The starting design is an antibody Fv set against nucleoid-associated protein GOX0603 from Gluconobacter oxydans.

Target: MKNLAGLMKQASQMQAKMEAAQSNLASLIVDGSAGAGLVTVKLTGKGEMRDLKIDPQLADPSDIETLQDLIVAAYTDAKTKAEAASSEAMRDVTGGLDLPAGLKLPF

Starting design: VH: EVQLVESGPGLVKPSETLSLTCTVSRFTSKLDYWTWIRQPPGKGLEWIGGIFLGGRTDYSSWAKSRVTISVDTSKNQFSLKLSSVTAADTAVYYCARAVFDVWSPGLRFDLWGQGTLVTVSS VL: DIQMTQSPSSLSASVGDRVTITCQSIKSIGITPSGWYQQKPGKAPKLLIYEADKLQSGVPSRFSGSGSGTDFTLTISSLQPEDFATYYCAGSLYNSAPATFGQGTKVEIK

Here is the predicted structure of the unmutated complex.
């Protein structure tokens, strides 16, 4: 059924799945790391940073650049994992959905 | 240029503690990772654990309860203690340096000692 | 309990043969196969390949690595007499400790 009544029901069901997926991503924690664990980062599945841990040996005023690079690398690792989780969740939401031309997903 | 040499007793009795020292000609970057790897006779390589010069240690899951790795920078040494040994702990023990690139995943073990055989026997 | 599995466990080959060894992580868990090591009897392992496809200094160009994710391959394009040895793949966690090795592949003269 591609008429308006069937599409509205599908859209309502997809919106409910979308809200559940976003809620699950918000509570999901992903870990990022660099330097064999000298720096670790925790992000939510939605990309909010919740923790940063730095090994004390990196607290060296004569070499701030190594510390900065490791923080960025650890964040990049966590961000990649959060994006993978988000993409998988979105595939589940949009799987089997038959959208007519002109309708857009809310994400 | 950098050399690693394992030393310690070649024979250890069951239930006792295996103790090895790796002497390094010089420690390098504080980001280099100093590791122990073993190889039972006729078998493959098995990572035990490692230490950064700052004292952070990591261990394989089987090693966590029995292994302590430590470093003494003033002596250019790092060490392995493996408690409660059995015949299954008979192996050639290697010390090795592992390095990483900040932007690329993975450790690479680019320098190895020659290895020392430790036999667990009464 | 996830480890790296090499295939084959052993192989026989002649000088000049192309040899391929594969390494597989059983589960996608943040262990990335990243290195290949050669070991001759009575000797310490020697690093051949790091970061999946980069050749260590001093290693002949007949050695190459490839792959990504959970599947990695070591290739020897034309086997030489000095290449008869046991080969190990290695992987490590980017975000915390351990290294792990495959069980090894013994390359023997046919």
């Amino acid at each position: 059924m591609k008429n308006l009544a069937g599409l509205m029901k599908q859209a309502s069901q997809m919106q409910a799945k979308m809200e559940a997926a976003q809620s699950n991503l918000a509570s999901l924690i992903v870990d990022g790391s660099a330097g064999a664990g000298l720096v670790t980062v925790k992000l939510t599945g939605k990309g909010e940073m919740r923790d940063l841990k730095i090994d004390p040996q990196l607290a060296d005023p004569s070499d701030i650049e190594t510390l900065q690079d490791l923080i960025v690398a650890a964040y990049t690792d966590a961000k990649t994992k959060a994006e993978a989780a988000s993409s998988e969740a979105m595939r589940d939401v949009t799987g089997g959905l038959d959208l007519p031309a002109g309708l857009k997903l809310p994400f | 240029e950098v050399q690693l040499v394992e030393s310690g007793p070649g024979l250890v009795k069951p239930s006792e503690t295996l103790s090895l020292t790796c002497t390094v000609s010089r420690f390098t970057s504080k980001l280099d990772y100093w590791t122990w790897i073993r190889q039972p006779p006729g078998k493959g390589l098995e990572w035990i654990g490692g230490i950064f010069l700052g004292g952070r240690t990591d261990y394989s899951s089987w090693a966590k309860s029995r292994v302590t790795i430590s470093v003494d920078t003033s002596k250019n040494q790092f060490s392995l203690k493996l408690s409660s040994v059995t015949a299954a702990d008979t192996a050639v023990y290697y010390c090795a340096r592992a390095v990483f690139d900040v932007w690329s995943p993975g450790l690479r073990f680019d320098l190895w000692g020659q290895g020392t055989l430790v036999t667990v026997s009464s | 309990d996830i480890q790296m599995t090499q295939s084959p466990s052993s192989l026989s080959a002649s000088v000049g043969d192309r040899v391929t060894i594969t390494c597989q992580s059983i589960k996608s868990i943040g262990i990335t196969p990243s290195g290949w090591y050669q070991q001759k009897p009575g000797k310490a392992p020697k690093l051949l390949i790091y970061e999946a496809d980069k050749l260590q200094s001093g290693v002949p160009s007949r050695f190459s690595g490839s792959g990504s994710g959970t599947d990695f391959t070591l290739t020897i394009s034309s086997l030489q007499p000095e290449d008869f040895a046991t080969y190990y793949c290695a992987g490590s966690l980017y975000n915390s400790a351990p290294a792990t090795f495959g069980q090894g592949t013994k390359v023997e003269i046919k």

HC and LC mark the binder's heavy and light chains, each numbered sequentially; residues without a chain label belong to the target. HC V102 and HC W103 rest on a target helix, HC F100 and HC F52 flank the G35–G37 loop, and LC Y94 and LC N95 meet a strand at S33. All structures and binding effects here are model predictions, and experiments might show otherwise.

## Variant 1: LC 98

The change is P to V at LC position 98, where proline makes no stable target contact. Introducing it leaves predicted affinity about the same, so the starting design remains the incumbent. Valine makes no stable contact either. LC Y94 gains a hydrogen bond to D77 and contact with K81, without evident benefit.

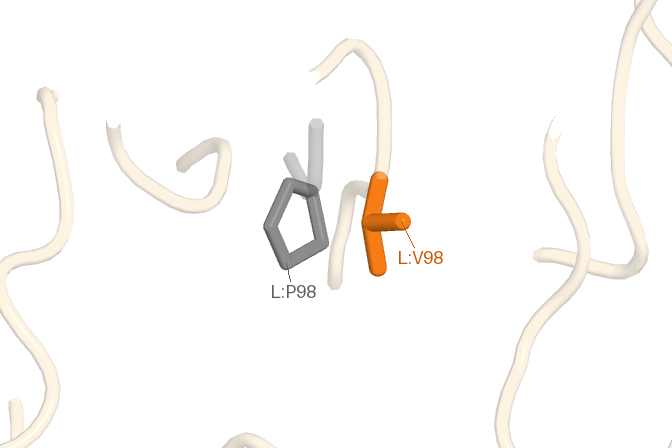
P to V at LC position 98, old side chain gray and new orange; target residues, blue in close-ups, are too distant to appear. Throughout, dashed lines are the polar contacts of just the one model drawn; a bond that most other predictions lack is treated as absent in the text.

## Variant 2: HC 106, LC 96

This pairs G to A at HC position 106, which lacks steady contact, with S to T at LC position 96, which grazes S33. The computed binding call is no change, and neither is kept. Threonine brushes A36 and alanine engages nothing, so both seem peripheral.

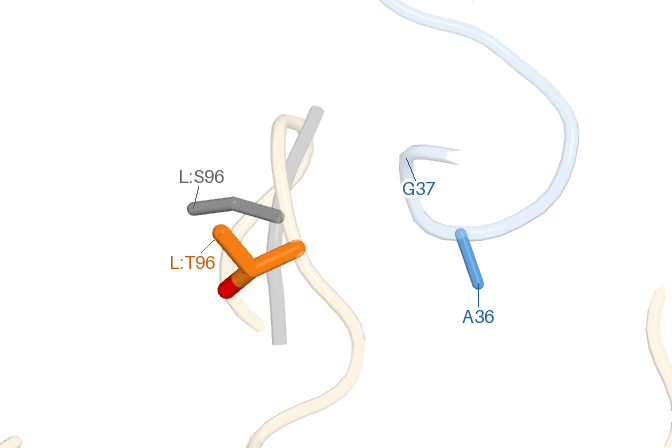
S to T at LC position 96, with target A36 and G37.

## Variant 3: HC 100, LC 92 and 96

The changes are F to N at HC position 100, S to Q at LC position 92 and S to T at LC position 96. The phenylalanine lies against G35, LC S92 has no steady partner, and LC S96 grazes S33. The predicted verdict is improved binding, and all three enter the incumbent.

HC N100 stays against G35 and hydrogen-bonds to its backbone. Glycine leaves its backbone accessible, which plausibly suits an amide better than a phenyl ring. LC Q92 makes no steady contact and LC T96 brushes A36. Elsewhere, HC K30, HC W103 and HC L107 gain packing against T66, T76 and A36 respectively. No single change can take the credit.

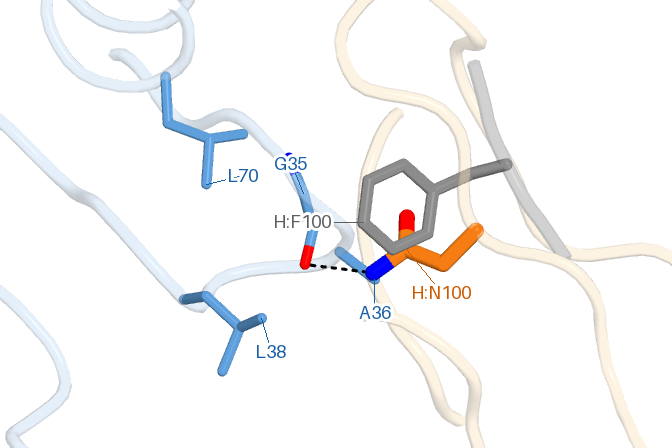
F to N at HC position 100, with target G35, A36, L38 and L70.

## Variant 4: HC 30 and 103, LC 96

Here K to Q at HC position 30 and W to Q at HC position 103 join T to F at LC position 96. The lysine forms salt bridges with D60 and D63 and touches T66, the tryptophan covers V72, A73 and T76, and the threonine brushes A36.

This binder is a far weaker predicted hit than the incumbent and is dropped. It cannot be placed reliably, so its contacts are unknown. Losing both charge pairing and a broad nonpolar surface is a plausible cause.

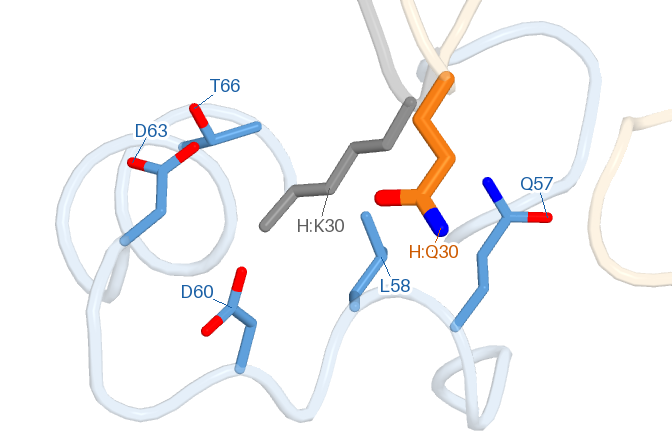
K to Q at HC position 30, with target Q57, D60, D63 and T66.

## Variant 5: LC 98

P to V at LC position 98 returns on the current incumbent, where proline still lacks stable contact. It is predicted to enhance affinity and is kept. Valine itself engages nothing, but LC Y94 now lies against S33 and hydrogen-bonds to the backbones of D31 and S33. Replacing a rigid proline may let the loop settle differently. Given variant 1, the benefit apparently depends on the changes from variant 3.

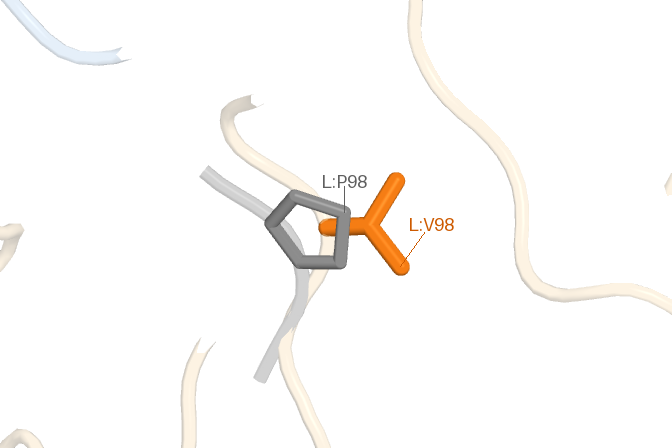
P to V at LC position 98, with no target residue near enough to draw.

## Variant 6: HC 33, LC 30

Next come Y to F at HC position 33 and G to N at LC position 30, neither in steady contact. In the model, this binder binds more strongly than the incumbent and replaces it. The new residues also lack steady partners, while HC W103 loses T76 and LC N95 loses T40. The contacts do not explain the gain.

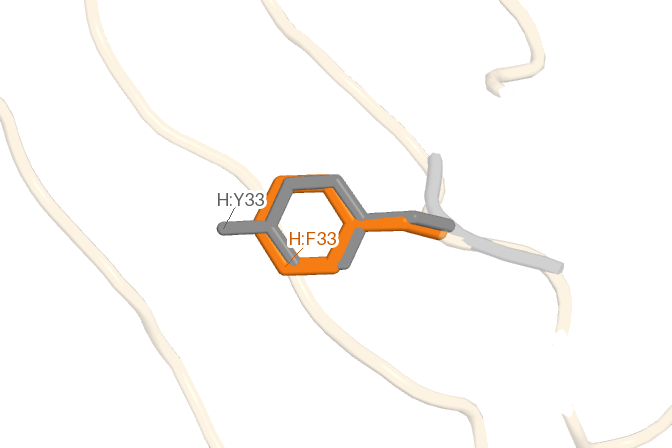
Y to F at HC position 33, with no target residue within drawing range.

## Variant 7: HC 31, LC 96

L to I at HC position 31 accompanies T to S at LC position 96. The leucine rests on T66, and the threonine skims A36 and G37. Introducing the pair leaves predicted affinity essentially unchanged, so the incumbent stays. Isoleucine meets L38 and L70 instead, perhaps an even trade, and serine keeps the same light contacts.

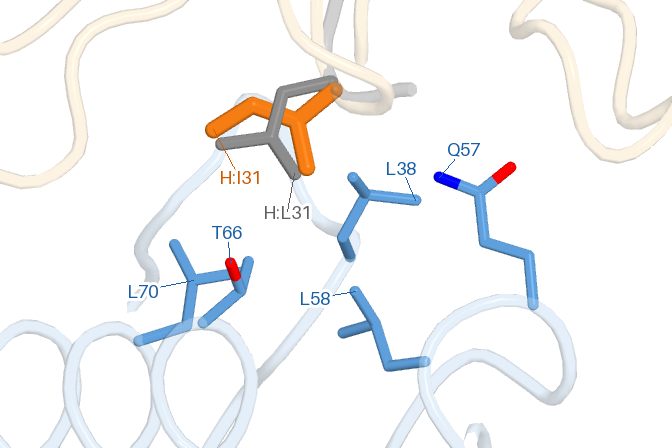
L to I at HC position 31, with target L38, T66 and L70.

## Variant 8: HC 102, LC 95

This combines V to W at HC position 102 with N to F at LC position 95. The valine sits against D69 and L70, while the asparagine touches and hydrogen-bonds to S33. The computed binding call is a large loss, and both are discarded.

Tryptophan reaches only valine's partners, and phenylalanine exchanges the S33 bond for packing against D31 and T40. Crowding at the helix, the missing bond, or both could be responsible.

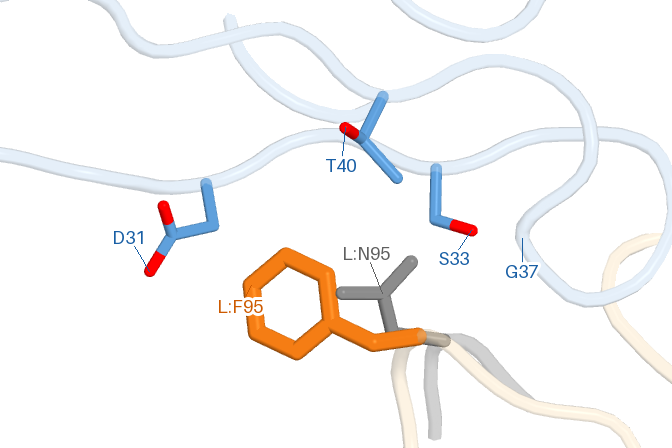
N to F at LC position 95, with target D31, S33, G37 and T40.

## Variant 9: HC 52 and 56, LC 94

The changes are F to N at HC position 52, R to H at HC position 56 and Y to H at LC position 94. The phenylalanine contacts L38. The arginine bonds to the G37 backbone and salt-bridges D55. The tyrosine hydrogen-bonds to D77, K81 and the backbones of D31 and S33.

The predicted verdict is reduced binding, and the incumbent stands. HC N52 bonds to Q57, and HC H56 touches L38 and bonds to D55, but LC H94 retains only K81. HC K30 and HC G54 also lose their backbone bonds to Q57. The thinner polar network may outweigh the new contacts.

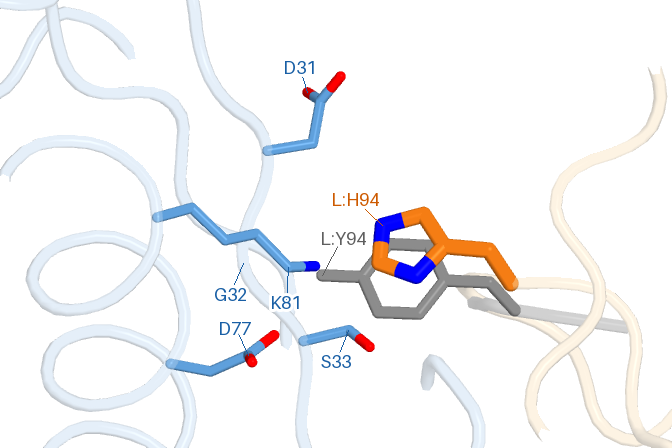
Y to H at LC position 94, with target D31, S33, D77 and K81.

## Variant 10: HC 52

F to W at HC position 52 enlarges the ring beside L38. It is predicted to roughly preserve affinity and is not adopted. Tryptophan keeps L38 and adds A36 and Q57, but HC K30 loses its backbone bond to Q57, possibly cancelling the extra packing.

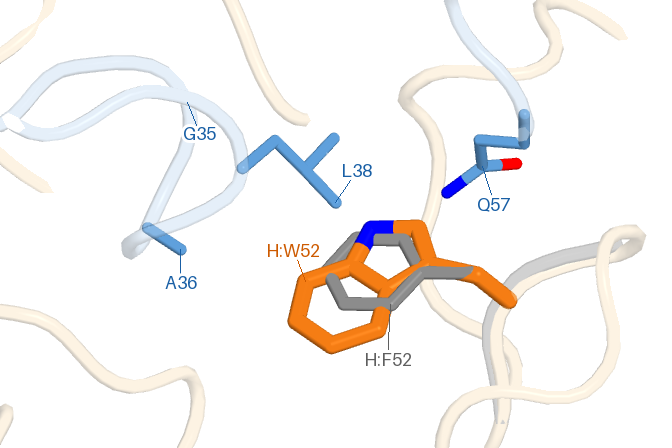
F to W at HC position 52, with target G35, A36, L38 and Q57.

## Variant 11: HC 100, LC 92 and 97

N to F at HC position 100 comes with Q to H at LC position 92 and A to G at LC position 97. The asparagine bonds to the G35 backbone, and the other two graze A36. In the model, this binder binds more weakly than the incumbent and is set aside.

Phenylalanine touches G35 without bonding, histidine has no steady contact, and glycine still grazes A36. HC R56 trades its D55 salt bridge for loop contacts, and HC K30 loses its Q57 bond. These polar losses probably contribute.

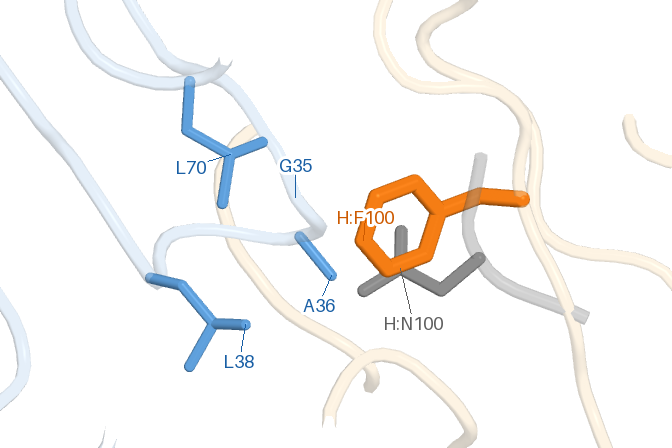
N to F at HC position 100, with target G35, A36, L38 and L70.

## Variant 12: LC 95 and 96

The changes are N to Y at LC position 95, which bonds to S33, and T to V at LC position 96, which skims A36 and G37. Introducing them decreases predicted affinity, and neither is kept.

Valine skims the same residues, but tyrosine makes only glancing contacts. LC Y94 loses its bonds to the D31 and S33 backbones, though its own backbone now bonds to S33. Together with variant 8, this suggests that aromatic rings fit LC position 95 poorly.

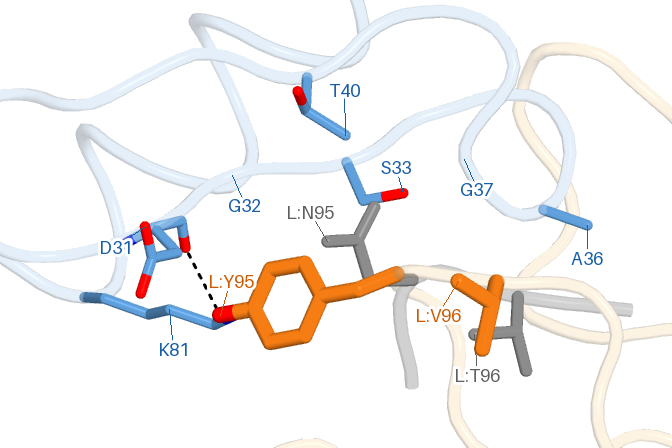
N to Y at LC position 95 and T to V at LC position 96, with target S33, A36, G37 and T40.

## Variant 13: HC 28 and 100, LC 96

This combines T to I at HC position 28, N to F at HC position 100 and T to S at LC position 96. HC T28 lacks steady contact, HC N100 bonds to G35, and LC T96 skims the target loop. The computed binding call is a loss, so the incumbent stays.

Isoleucine and serine leave their local contacts as they were. Phenylalanine again forfeits the G35 bond, while HC K30 loses Q57 and T66. The parallel with variant 11 points toward HC position 100, without isolating it.

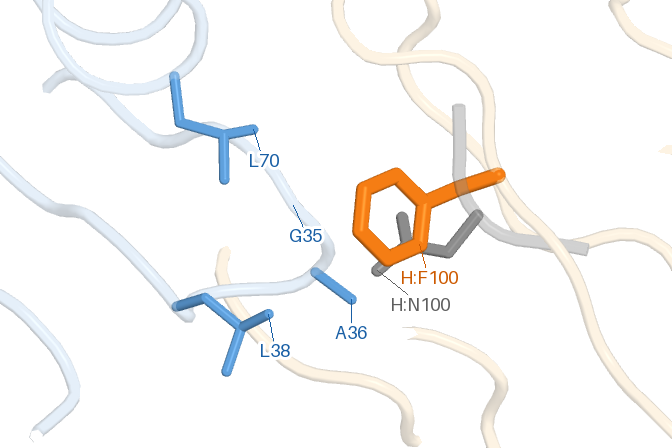
N to F at HC position 100, beside target G35, A36, L38 and L70.

## Variant 14: HC 103, LC 92 and 94

W to Q at HC position 103 joins Q to V at LC position 92 and Y to L at LC position 94. The tryptophan covers V72 and A73, LC Q92 grazes A36, and the tyrosine links strand and helix through hydrogen bonds. The predicted verdict is reduced binding, and none is retained.

HC Q103 and LC V92 have no steady partners, and LC L94 merely brushes K81. Removing either aromatic could account for the decline.

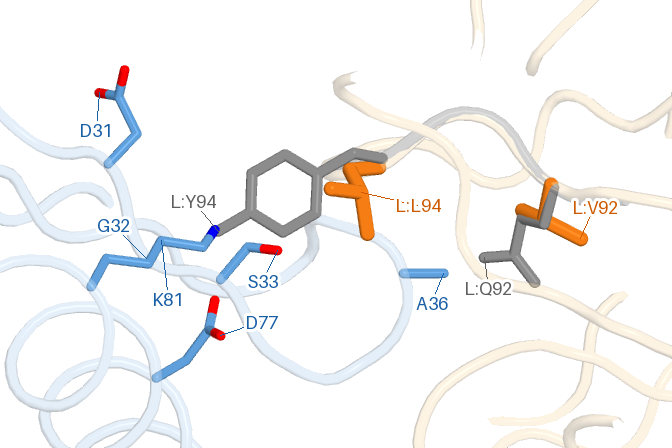
Y to L at LC position 94 and Q to V at LC position 92, with target D31, S33, A36, D77 and K81.

## Variant 15: HC 56

R to S at HC position 56 replaces the arginine that bonds to the G37 backbone and salt-bridges D55. This binder is a comparable predicted hit to the incumbent, which stays. Serine hydrogen-bonds to D55, while HC W103 regains T76 and LC N95 regains T40. The salt bridge therefore seems replaceable.

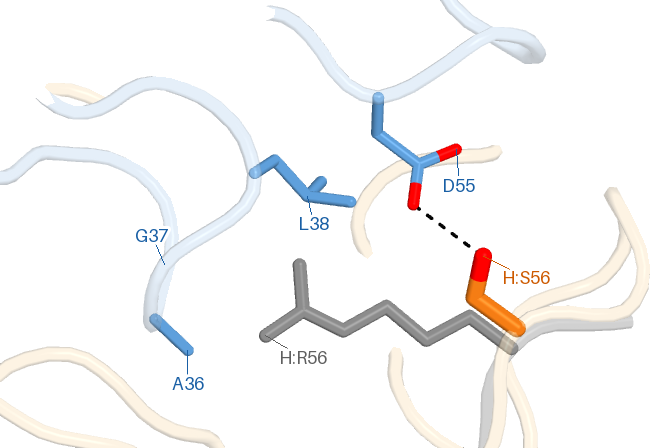
R to S at HC position 56, with target A36, G37, L38 and D55.

## What the predictions favor

The best design is variant 6: VH: EVQLVESGPGLVKPSETLSLTCTVSRFTSKLDFWTWIRQPPGKGLEWIGGIFLGGRTDYSSWAKSRVTISVDTSKNQFSLKLSSVTAADTAVYYCARAVNDVWSPGLRFDLWGQGTLVTVSS VL: DIQMTQSPSSLSASVGDRVTITCQSIKSINITPSGWYQQKPGKAPKLLIYEADKLQSGVPSRFSGSGSGTDFTLTISSLQPEDFATYYCAGQLYNTAVATFGQGTKVEIK

It carries HC F33 and HC N100, plus LC N30, LC Q92, LC T96 and LC V98. Its predicted binding is far better than the starting design's, with moderate confidence in the modelled interface.

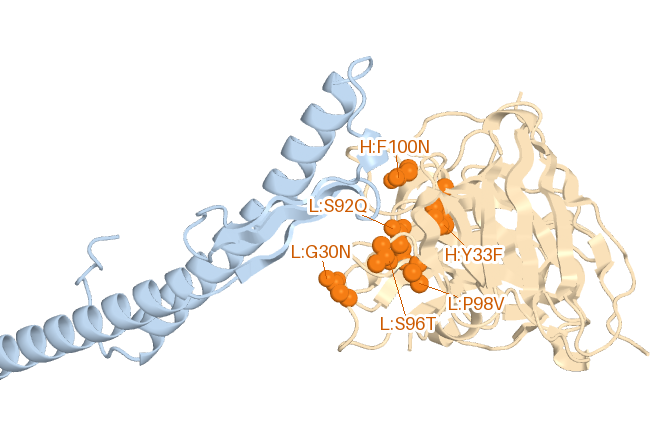
The final complex, target pale blue and binder pale orange, with side chains that differ from the start as orange spheres.

Along the target's strand and glycine-rich loop, the predictions favor hydrogen-bonding side chains: HC N100 at G35, LC N95 at S33, and LC Y94 spanning from D31 and S33 to D77 and K81. On the helix, they favor compact HC V102 and broad, nonpolar HC W103, with positively charged HC K30 beside D60 and D63. LC V98 appears to help indirectly, and only in a suitable background.

There is latitude for tryptophan at HC position 52, serine at HC position 56 and isoleucine at HC position 31. The warnings all come from combined changes, so they are tentative: avoid aromatic bulk at HC positions 100 and 102 or LC position 95, and avoid giving up HC K30, HC W103 or LC Y94.